User: The target is the effector-binding domain-containing protein from Actinomycetes, and the binder is a 64-residue minibinder.
Target sequence: MTDGALRLEPLPALRLAQLSGEVDETHEIPAMVDDLLGALNTRLTAAGVPLDGRVVRTYYGRPDGSKIDVAVGTLLDPGAQPVAGLELAELPGEDRAAVVAYQGPVEDVEGAWNALDVALAERGLEARGPYRQVHLEDEEGRRVVELQCPVREAGSACP
Starting binder sequence: HLSDEEIKEFFERLYDALKEALAAVKASPDADSEDGKAMKKFLYRQKRRALDLIKEYARRIAAQ

Folding the sequences together gives this model.
């Protein structure tokens, strides 16, 4: 189902210049992402920030089931100044996360996320924070997408 | 008579069928009509329900 083997590893902290929104249902996420990405790229260009393709999308289903928070941002170097007109987000480092490399078409990534969720359930794990979709470039200039999900043991009493 | 593994397999097949049906509706010339939009929403929601059941049964199997 997923392109790459699921790995369990820590995640670094990330600083992002981002835009965010919310949707009611998962099928609305692609349109929201398209809107946020377009606005992000416009504002980065206006601020003179190079578009280096290091984009991070985050998805967080609120525990009460009311909304899904969606954000699209670009990575900031440590100590970089915030970008005018964009939110500063600081994602914490995580001790344990499921990580999968995805090399299929970006429009098909939902299937890889769904497979990751099933793989977590099969291992007795569950998500414990926002999903992170990190867009990077490998040493050969090829696009690489990492699907990252902080995890905990399923059924853990961790409100 | 059905095991948790057999139930999970059933919903995996259902999920794949719904994914294929959704792709077909998206590719149809009527995809953006009122009926096409309603069908896409319906199929997507049924696909999500099947996925939730796959995950539920995966958890049951893992707990054994």
């Amino acid at each position: 189902m997923t392109d790459g083997a699921l790995r369990l590893e820590p995640l670094p902290a990330l600083r992002l210049a981002q835009l965010s929104g919310e949707v009611d249902e998962t099928h609305e996420i692609p349109a929201m992402v398209d809107d946020l990405l377009g606005a992000l790229n416009t504002r980065l260009t206006a601020a003179g920030v190079p578009l280096d393709g290091r984009v991070v999308r985050t998805y967080y289903g609120r525990p009460d089931g009311s909304k899904i928070d969606v954000a699209v941002g670009t990575l900031l170097d440590p100590g970089a100044q915030p970008v005018a007109g964009l939110e500063l987000a600081e994602l914490p480092g995580e001790d344990r996360a499921a990580v999968v490399a995805y090399q299929g078409p970006v429009e098909d990534v939902e299937g890889a996320w769904n497979a990751l969720d099933v793989a977590l359930a099969e291992r007795g794990l569950e998500a414990r924070g926002p999903y992170r979709q990190v867009h990077l470039e490998d040493e050969e200039g090829r696009r690489v997408v990492e699907l990252q999900c902080p995890v905990r043991e399923a059924g853990s009493a961790c409100p | 008579h059905l095991s948790d593994e057999e139930i999970k397999e059933f919903f995996e097949r259902l999920y794949d069928a719904l994914k294929e049906a959704l792709a077909a509706v998206k590719a149809s010339p009527d995809a953006d009509s009122e009926d096409g939009k309603a069908m896409k929403k319906f199929l997507y929601r049924q696909k999500r329900r099947a996925l939730d059941l796959i995950k539920e049964y995966a958890r049951r199997i893992a707990a054994q």
Every structure here is modelled, and "higher" or "lower" reflects how a structure prediction model scores each variant's interface, not a measurement. Take Leu51Phe/Lys55Tyr first, both on the binder's helix 2. How does that variant compare with the start?

Reply: It ranks far lower, so the start remains the best design so far. In the start, Leu51 rests against the target's Asn114, while Lys55 lies along Asp117 and Val118 and forms a salt bridge with Asp117. The variant has no reliable predicted pose, so its new contacts can't be read. Losing the positive charge opposite Asp117 may contribute, but the pair doesn't show which swap matters more.

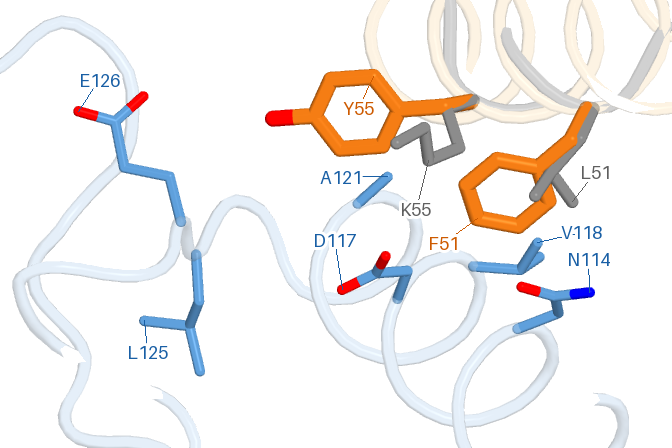
Leu51Phe and Lys55Tyr laid onto the earlier design's pose, with old side chains gray, new ones orange and target residues, including Asn114, Asp117 and Val118, blue. These views use one predicted model apiece and draw its polar contacts as dashes; the text goes by what most predictions agree on, which may be fewer bonds.

User: Next is Tyr44Asn alone, also on helix 2. What does it do?

Reply: This variant ranks lower and is not kept. Tyr44 lies against the target's Thr26, His27 and Glu110, and hydrogen-bonds to Glu110. Asn is polar too but much smaller, so it probably can't cover the same surface. The model gives no dependable pose to show what Asn44 touches instead.

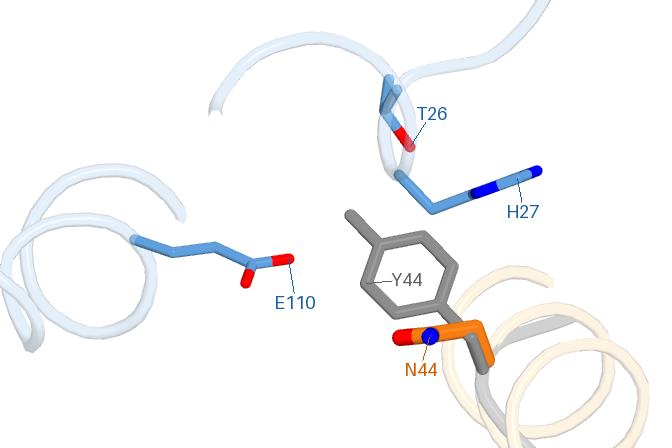
Tyr44Asn laid onto the earlier design's pose, near the target's Thr26, His27 and Glu110.

User: On helix 1, Tyr15 hydrogen-bonds to the target's Asn114. What happens with Tyr15Ala?

Reply: The variant ranks far lower, and Tyr15 stays. Ala removes both the hydroxyl and the aromatic ring, and the predicted pose is no longer trustworthy. The loss of so much side chain is a likely cause, though this swap can't say whether the ring or the hydroxyl counts for more.

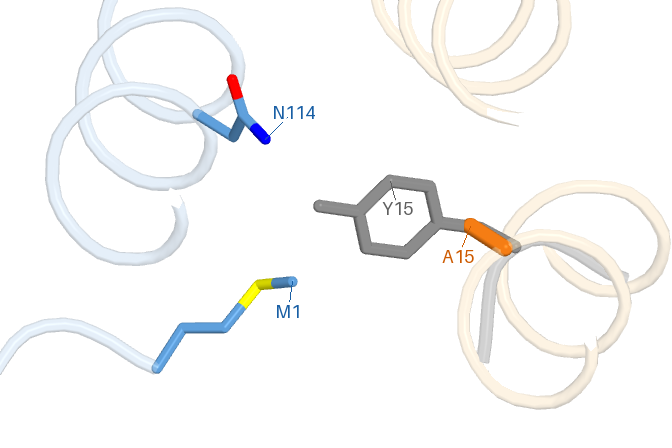
Tyr15Ala laid onto the earlier design's pose, with the target's Met1 and Asn114.

User: What about Lys41Ile, on helix 2?

Reply: It ranks higher, so Ile41 is carried forward. Lys41 only grazes the target's Glu25 and His27, whereas Ile41 sits firmly against His27. A greasy side chain probably suits the face of that ring better than a flexible, charged one.

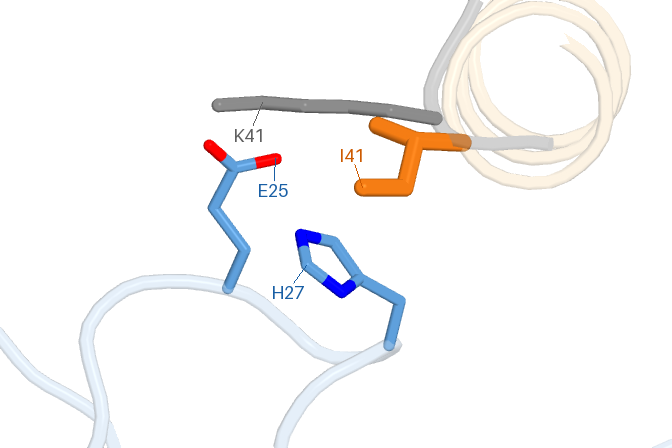
Lys41Ile beside the target's Glu25 and His27.

User: With Ile41 in place, how does Leu51Phe do by itself?

Reply: The variant ranks far lower, and Leu51 stays. Yet Phe51 reaches more of the target than Leu51 does, touching Asp117 and Val118 as well as Asn114. Around it, Ala62 gains contact with Glu122, while Lys55 leaves Val118 and Ala58 leaves Ala121. These modest shifts don't really explain so large a drop.

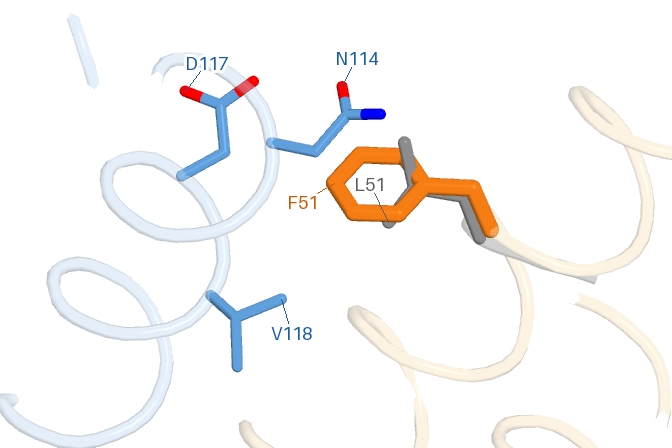
Leu51Phe beside the target's Asn114, Asp117 and Val118.

User: Now two swaps on helix 1, Tyr15Phe/Lys26Thr. Where does that variant land?

Reply: It ranks higher than the best design so far, and both swaps are kept. Phe15 gives up the hydrogen bond to Asn114 and has only a marginal contact there. Residue 26 has no steady target contact before or after. The contacts don't explain the gain, and the pair doesn't say which swap brings it. They do suggest that the Tyr15 hydrogen bond is dispensable, at least alongside Thr26.

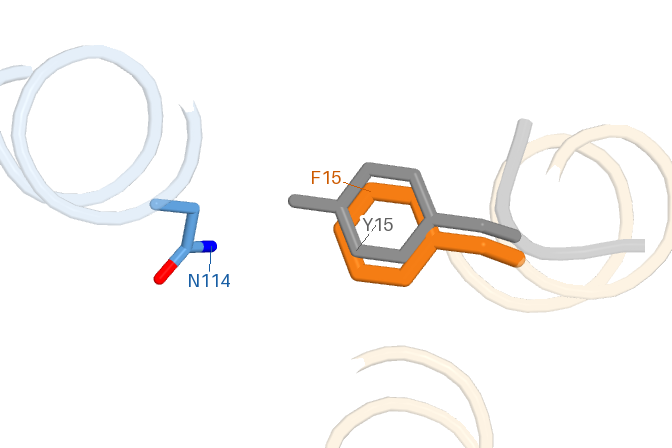
Tyr15Phe beside the target's Asn114.

User: Glu34Pro/Tyr44Asn brings Asn44 back, with a second swap on helix 2. What is the result?

Reply: This variant ranks far lower, and neither swap is kept. Asn44 still touches the target's His27 but loses Tyr44's contacts with Thr26 and Glu110. Ile41 also leaves His27, and Arg48 loses a hydrogen bond to Asn114. Glu34 doesn't touch the target, but proline often disturbs helices, so Pro34 may add to the damage. The two effects can't be separated here.

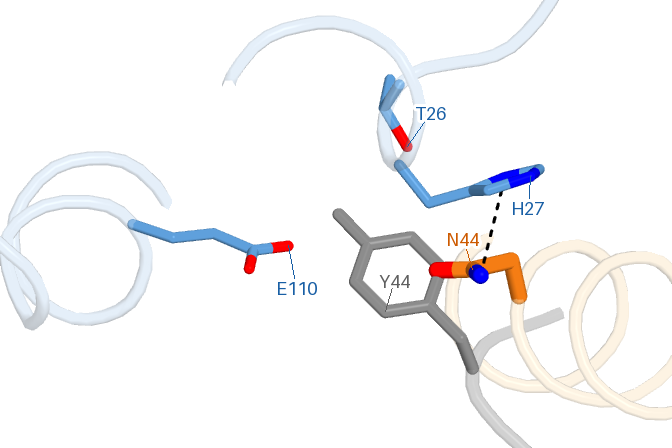
Tyr44Asn beside the target's Thr26, His27 and Glu110.

User: And Tyr44Asn/Leu51Phe, made together?

Reply: Together they rank higher, and both are carried forward, although each ranks lower alone in an earlier background. Asn44 keeps a hydrogen bond to the target's Thr26 and its contact with His27, but gives up Glu110. Phe51 spreads over Asn114, Asp117 and Val118. Nearby, Ile41 moves from His27 to Glu25, Lys40 picks up His27, and Lys8 loses its salt bridge with Glu122. Perhaps the smaller residue at 44 makes room for the larger one at 51, so the two are best read as a unit.

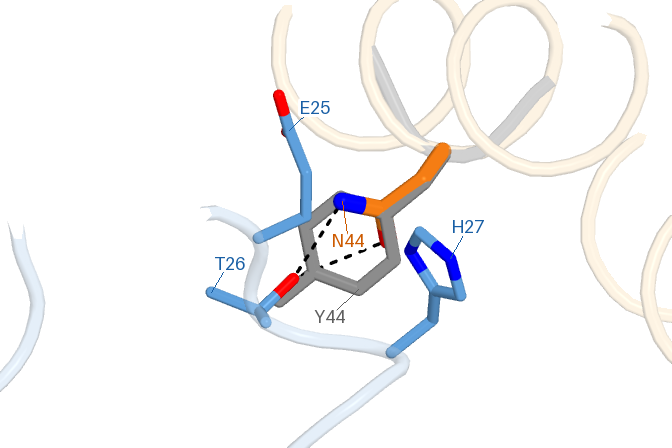
Tyr44Asn, with the old binder laid onto the new pose, near the target's Glu25, Thr26 and His27.

User: Arg45, on helix 2, forms a salt bridge with the target's Glu25. How does Arg45Tyr fare?

Reply: It ranks far lower, so Arg45 stays. Tyr45 makes no steady contact with the target, and the neighbors suffer too: Lys40 leaves His27, Ile41 leaves Glu25, and Asn44 loses its hydrogen bond to Thr26. The likeliest reason is the missing positive charge opposite Glu25.

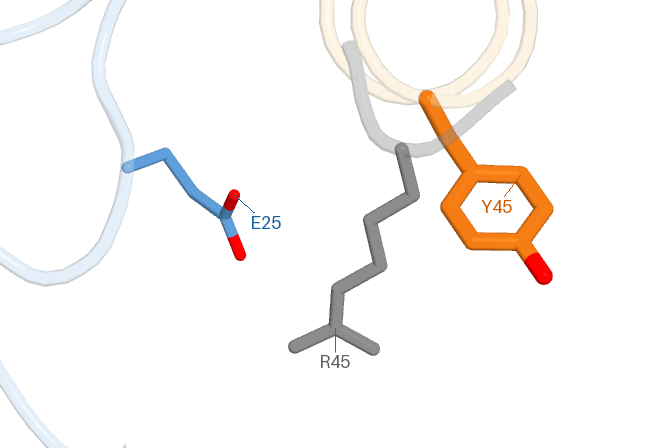
Arg45Tyr beside the target's Glu25.

User: Ile41Lys/Asn44Arg puts two positive charges on the same stretch. What follows?

Reply: The variant ranks far lower, and both swaps are dropped. Lys41 has no steady target contact, where Ile41 lies against Glu25. Arg44 still touches His27 but loses the hydrogen bond to Thr26, and Arg45's salt bridge with Glu25 disappears as well. Crowding several positive side chains together may disturb that bridge, though the pair leaves the blame shared.

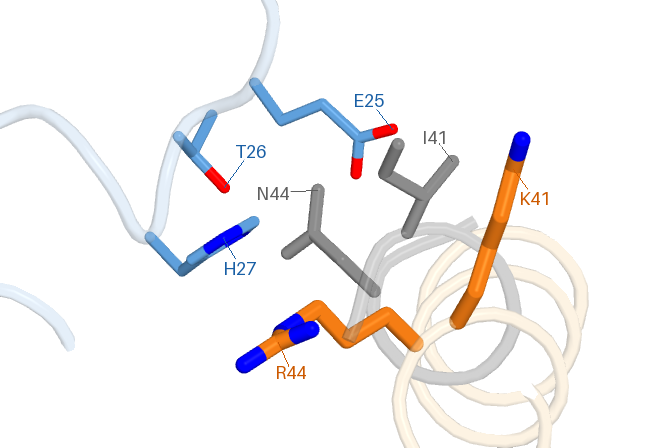
Ile41Lys and Asn44Arg beside the target's Glu25, Thr26 and His27.

User: What does Phe15Arg/Lys40Phe do, with one swap on each helix?

Reply: It ranks far lower, so Phe15 and Lys40 remain. Phe15 lies at the edge of Asn114, and Lys40 rests on His27. The model finds no pose for this variant that can be relied on, so the replacements' contacts are unknown. Exchanging an aromatic residue for a charged one at 15 may hurt, but nothing here separates it from the swap at 40.

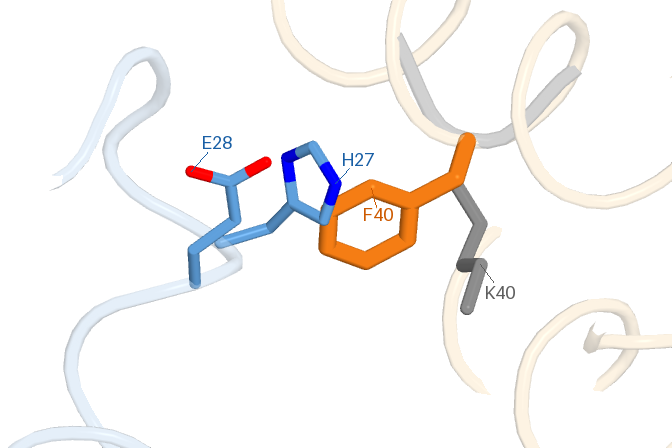
Lys40Phe laid onto the earlier design's pose, with the target's His27 and Glu28.

User: Ile41Tyr/Arg48Tyr places two aromatic residues on helix 2. Does the ranking change?

Reply: Yes, the variant ranks far lower, and neither Tyr is kept. Ile41 touches the target's Glu25, and Arg48 makes slight contact with Thr26. The new pose is too uncertain to interpret. Two bulky rings may be hard to fit here, but the contacts can't confirm that or single out either swap.

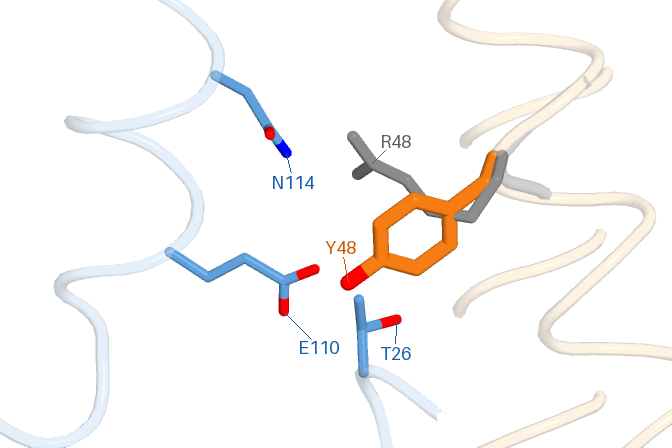
Arg48Tyr laid onto the earlier design's pose, near the target's Thr26, Glu110 and Asn114.

User: Asn44Thr/Arg45Gly trims both positions. How does it compare?

Reply: It ranks far lower than the best design so far, which is unchanged. Thr44 hydrogen-bonds to His27 instead of Thr26, so some polar contact survives. Gly45 has no side chain to pair with Glu25, and losing that salt bridge is a plausible main cause, though Thr44 could also contribute.

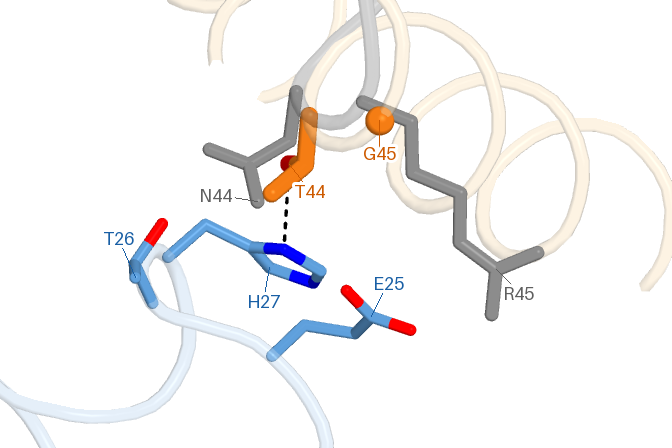
Asn44Thr and Arg45Gly beside the target's Glu25, Thr26 and His27.

User: Phe11, on helix 1, has no steady target contact. What does Phe11Leu do?

Reply: The variant ranks about the same, and Phe11 is retained. Leu11 doesn't touch the target either, and the only change at the interface is that Lys55 loses contact with Val118. Both residues are hydrophobic, which may be why the exchange matters so little.

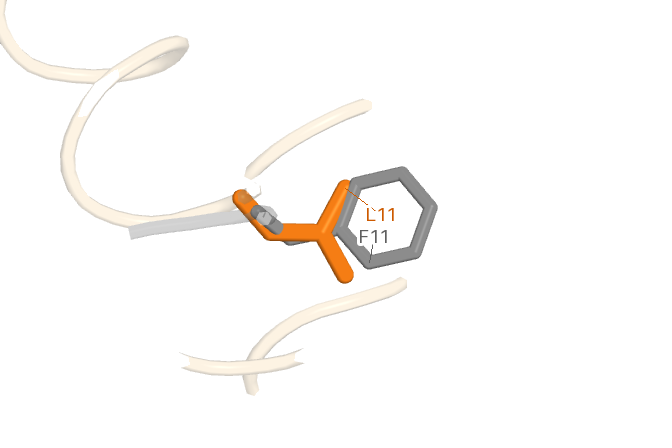
Phe11Leu on the binder, with no target residue close enough to be drawn.

User: Back at position 40, how does Lys40Ala rank?

Reply: Lys40Ala ranks higher and is carried forward. Ala40 has only a trace of Lys40's contact with His27, but Leu22 on helix 1 now rests against that residue. The shorter side chain may clear the way for Leu22, trading a charged neighbor for a greasy one.

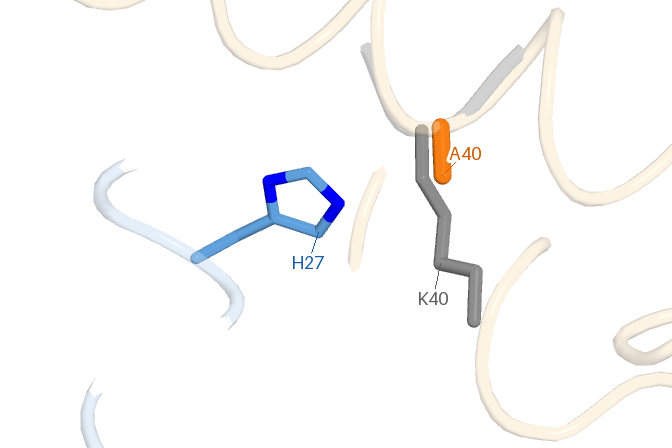
Lys40Ala beside the target's His27.

User: With Ala40 in place, what about Asn44Phe?

Reply: This variant ranks far lower, and Asn44 stays. Asn44 hydrogen-bonds to Thr26 and touches His27. Phe can't make that side-chain hydrogen bond and is much bulkier, so either loss of polarity or excess size could be to blame. The predicted pose is too unsure to decide.

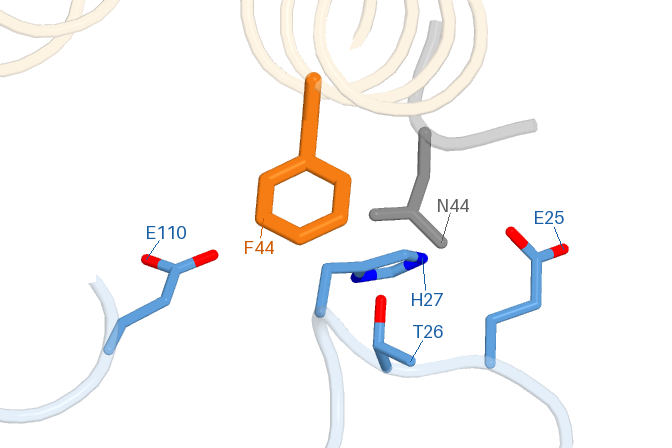
Asn44Phe beside the target's Glu25, Thr26, His27 and Glu110.

User: Phe15Ser/Arg45Lys keeps a positive charge at 45. Is that enough?

Reply: No, the variant ranks lower, and both swaps are dropped. Lys45 does preserve the salt bridge with Glu25, while Ser15 loses even the slight contact Phe15 has with Asn114. That makes the small, polar Ser15 the likelier problem, but without separate tests, Lys45 isn't cleared.

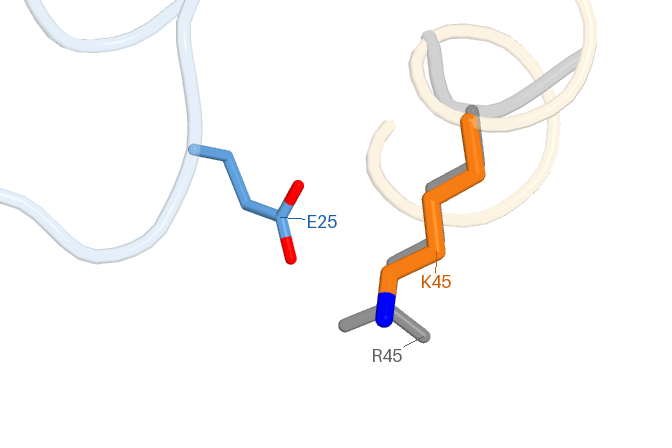
Arg45Lys beside the target's Glu25.

User: What if the charge at 45 is reversed, in Arg45Glu/Arg48Lys?

Reply: It ranks far lower, so both Arg residues stay. Glu45 places a negative charge close to the target's Glu25, and repulsion there is a probable cause. Lys48 also loses Arg48's contact with Thr26. Asn44 gains a hydrogen bond to Glu25, which evidently doesn't make up for the rest.

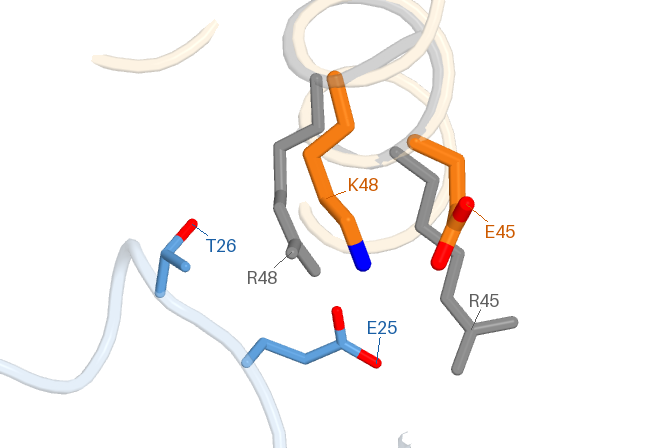
Arg45Glu and Arg48Lys beside the target's Glu25 and Thr26.

User: Asn44Tyr restores the starting residue at 44, now with Phe51 nearby. How does it do?

Reply: The variant ranks far lower, and Asn44 remains. Tyr could in principle form hydrogen bonds, so lack of polarity is not the obvious fault. Its size beside Phe51 is a more likely one, but the model offers no firm pose to check.

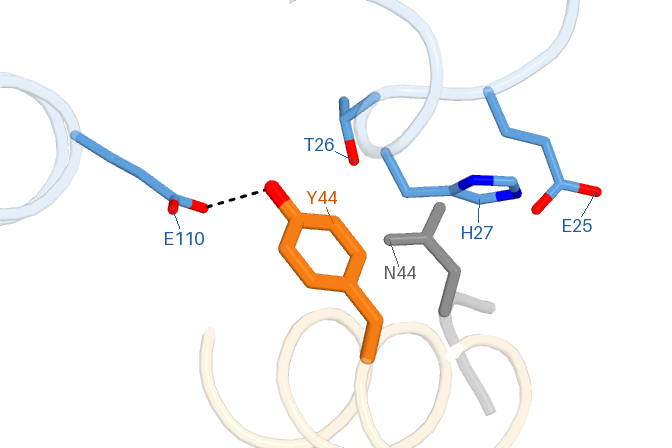
Asn44Tyr beside the target's Glu25, Thr26, His27 and Glu110.

User: Which design ranks highest overall?

Reply: The one completed by Lys40Ala. It carries Tyr15Phe, Lys26Thr, Lys40Ala, Lys41Ile, Tyr44Asn and Leu51Phe, and ranks far higher than the start, with a confidently predicted interface.
Final binder sequence: HLSDEEIKEFFERLFDALKEALAAVTASPDADSEDGKAMAIFLNRQKRRAFDLIKEYARRIAAQ

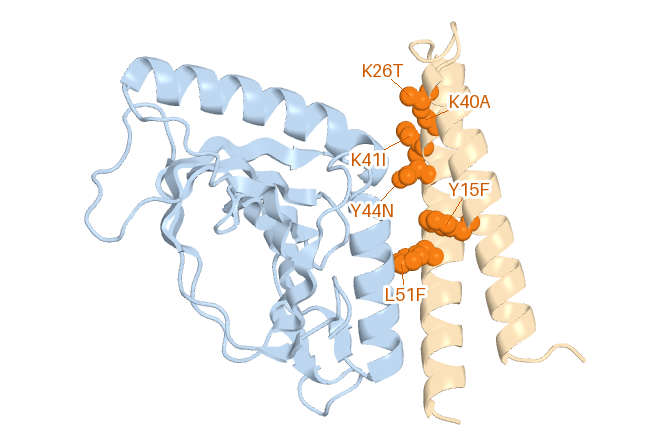
The whole final complex, with the target pale blue, the binder pale orange and the side chains that differ from the start shown as orange spheres.

User: So what does this target want from a binder?

Reply: The predictions favor a helix 2 that carries most of the interface. At 45 they favor a positive charge facing the target's Glu25: Tyr ranks far lower alone, and Gly and Glu do so in pairs. Lys keeps the salt bridge but is tested only beside Ser15, so Arg is the safer choice. Arg48, against Thr26, is also worth keeping, though its replacements are tried only in pairs.

Position 44 favors a compact, polar Asn that reaches Thr26 and His27, matched with a broad aromatic Phe51 over Asn114, Asp117 and Val118. Treat those two as a set: with Phe51 present, Phe or Tyr at 44 ranks far lower. Ile suits 41, and a small Ala suits 40, where it leaves His27 to Leu22.

On helix 1, position 15 favors an aromatic residue. Ala ranks far lower there, and Ser and Arg fare badly in pairs, while the hydroxyl of Tyr seems unnecessary. Lys47 and Lys55 face the acidic Glu110 and Asp117, so keeping them positive is sensible, though Lys47 is never varied and Lys55 only together with Leu51.

What to avoid is negative charge near Glu25, bulk at 44 beside Phe51, and judging a swap by its contacts alone: Phe51 gains contacts in both settings, yet ranks higher only when Asn44 comes with it.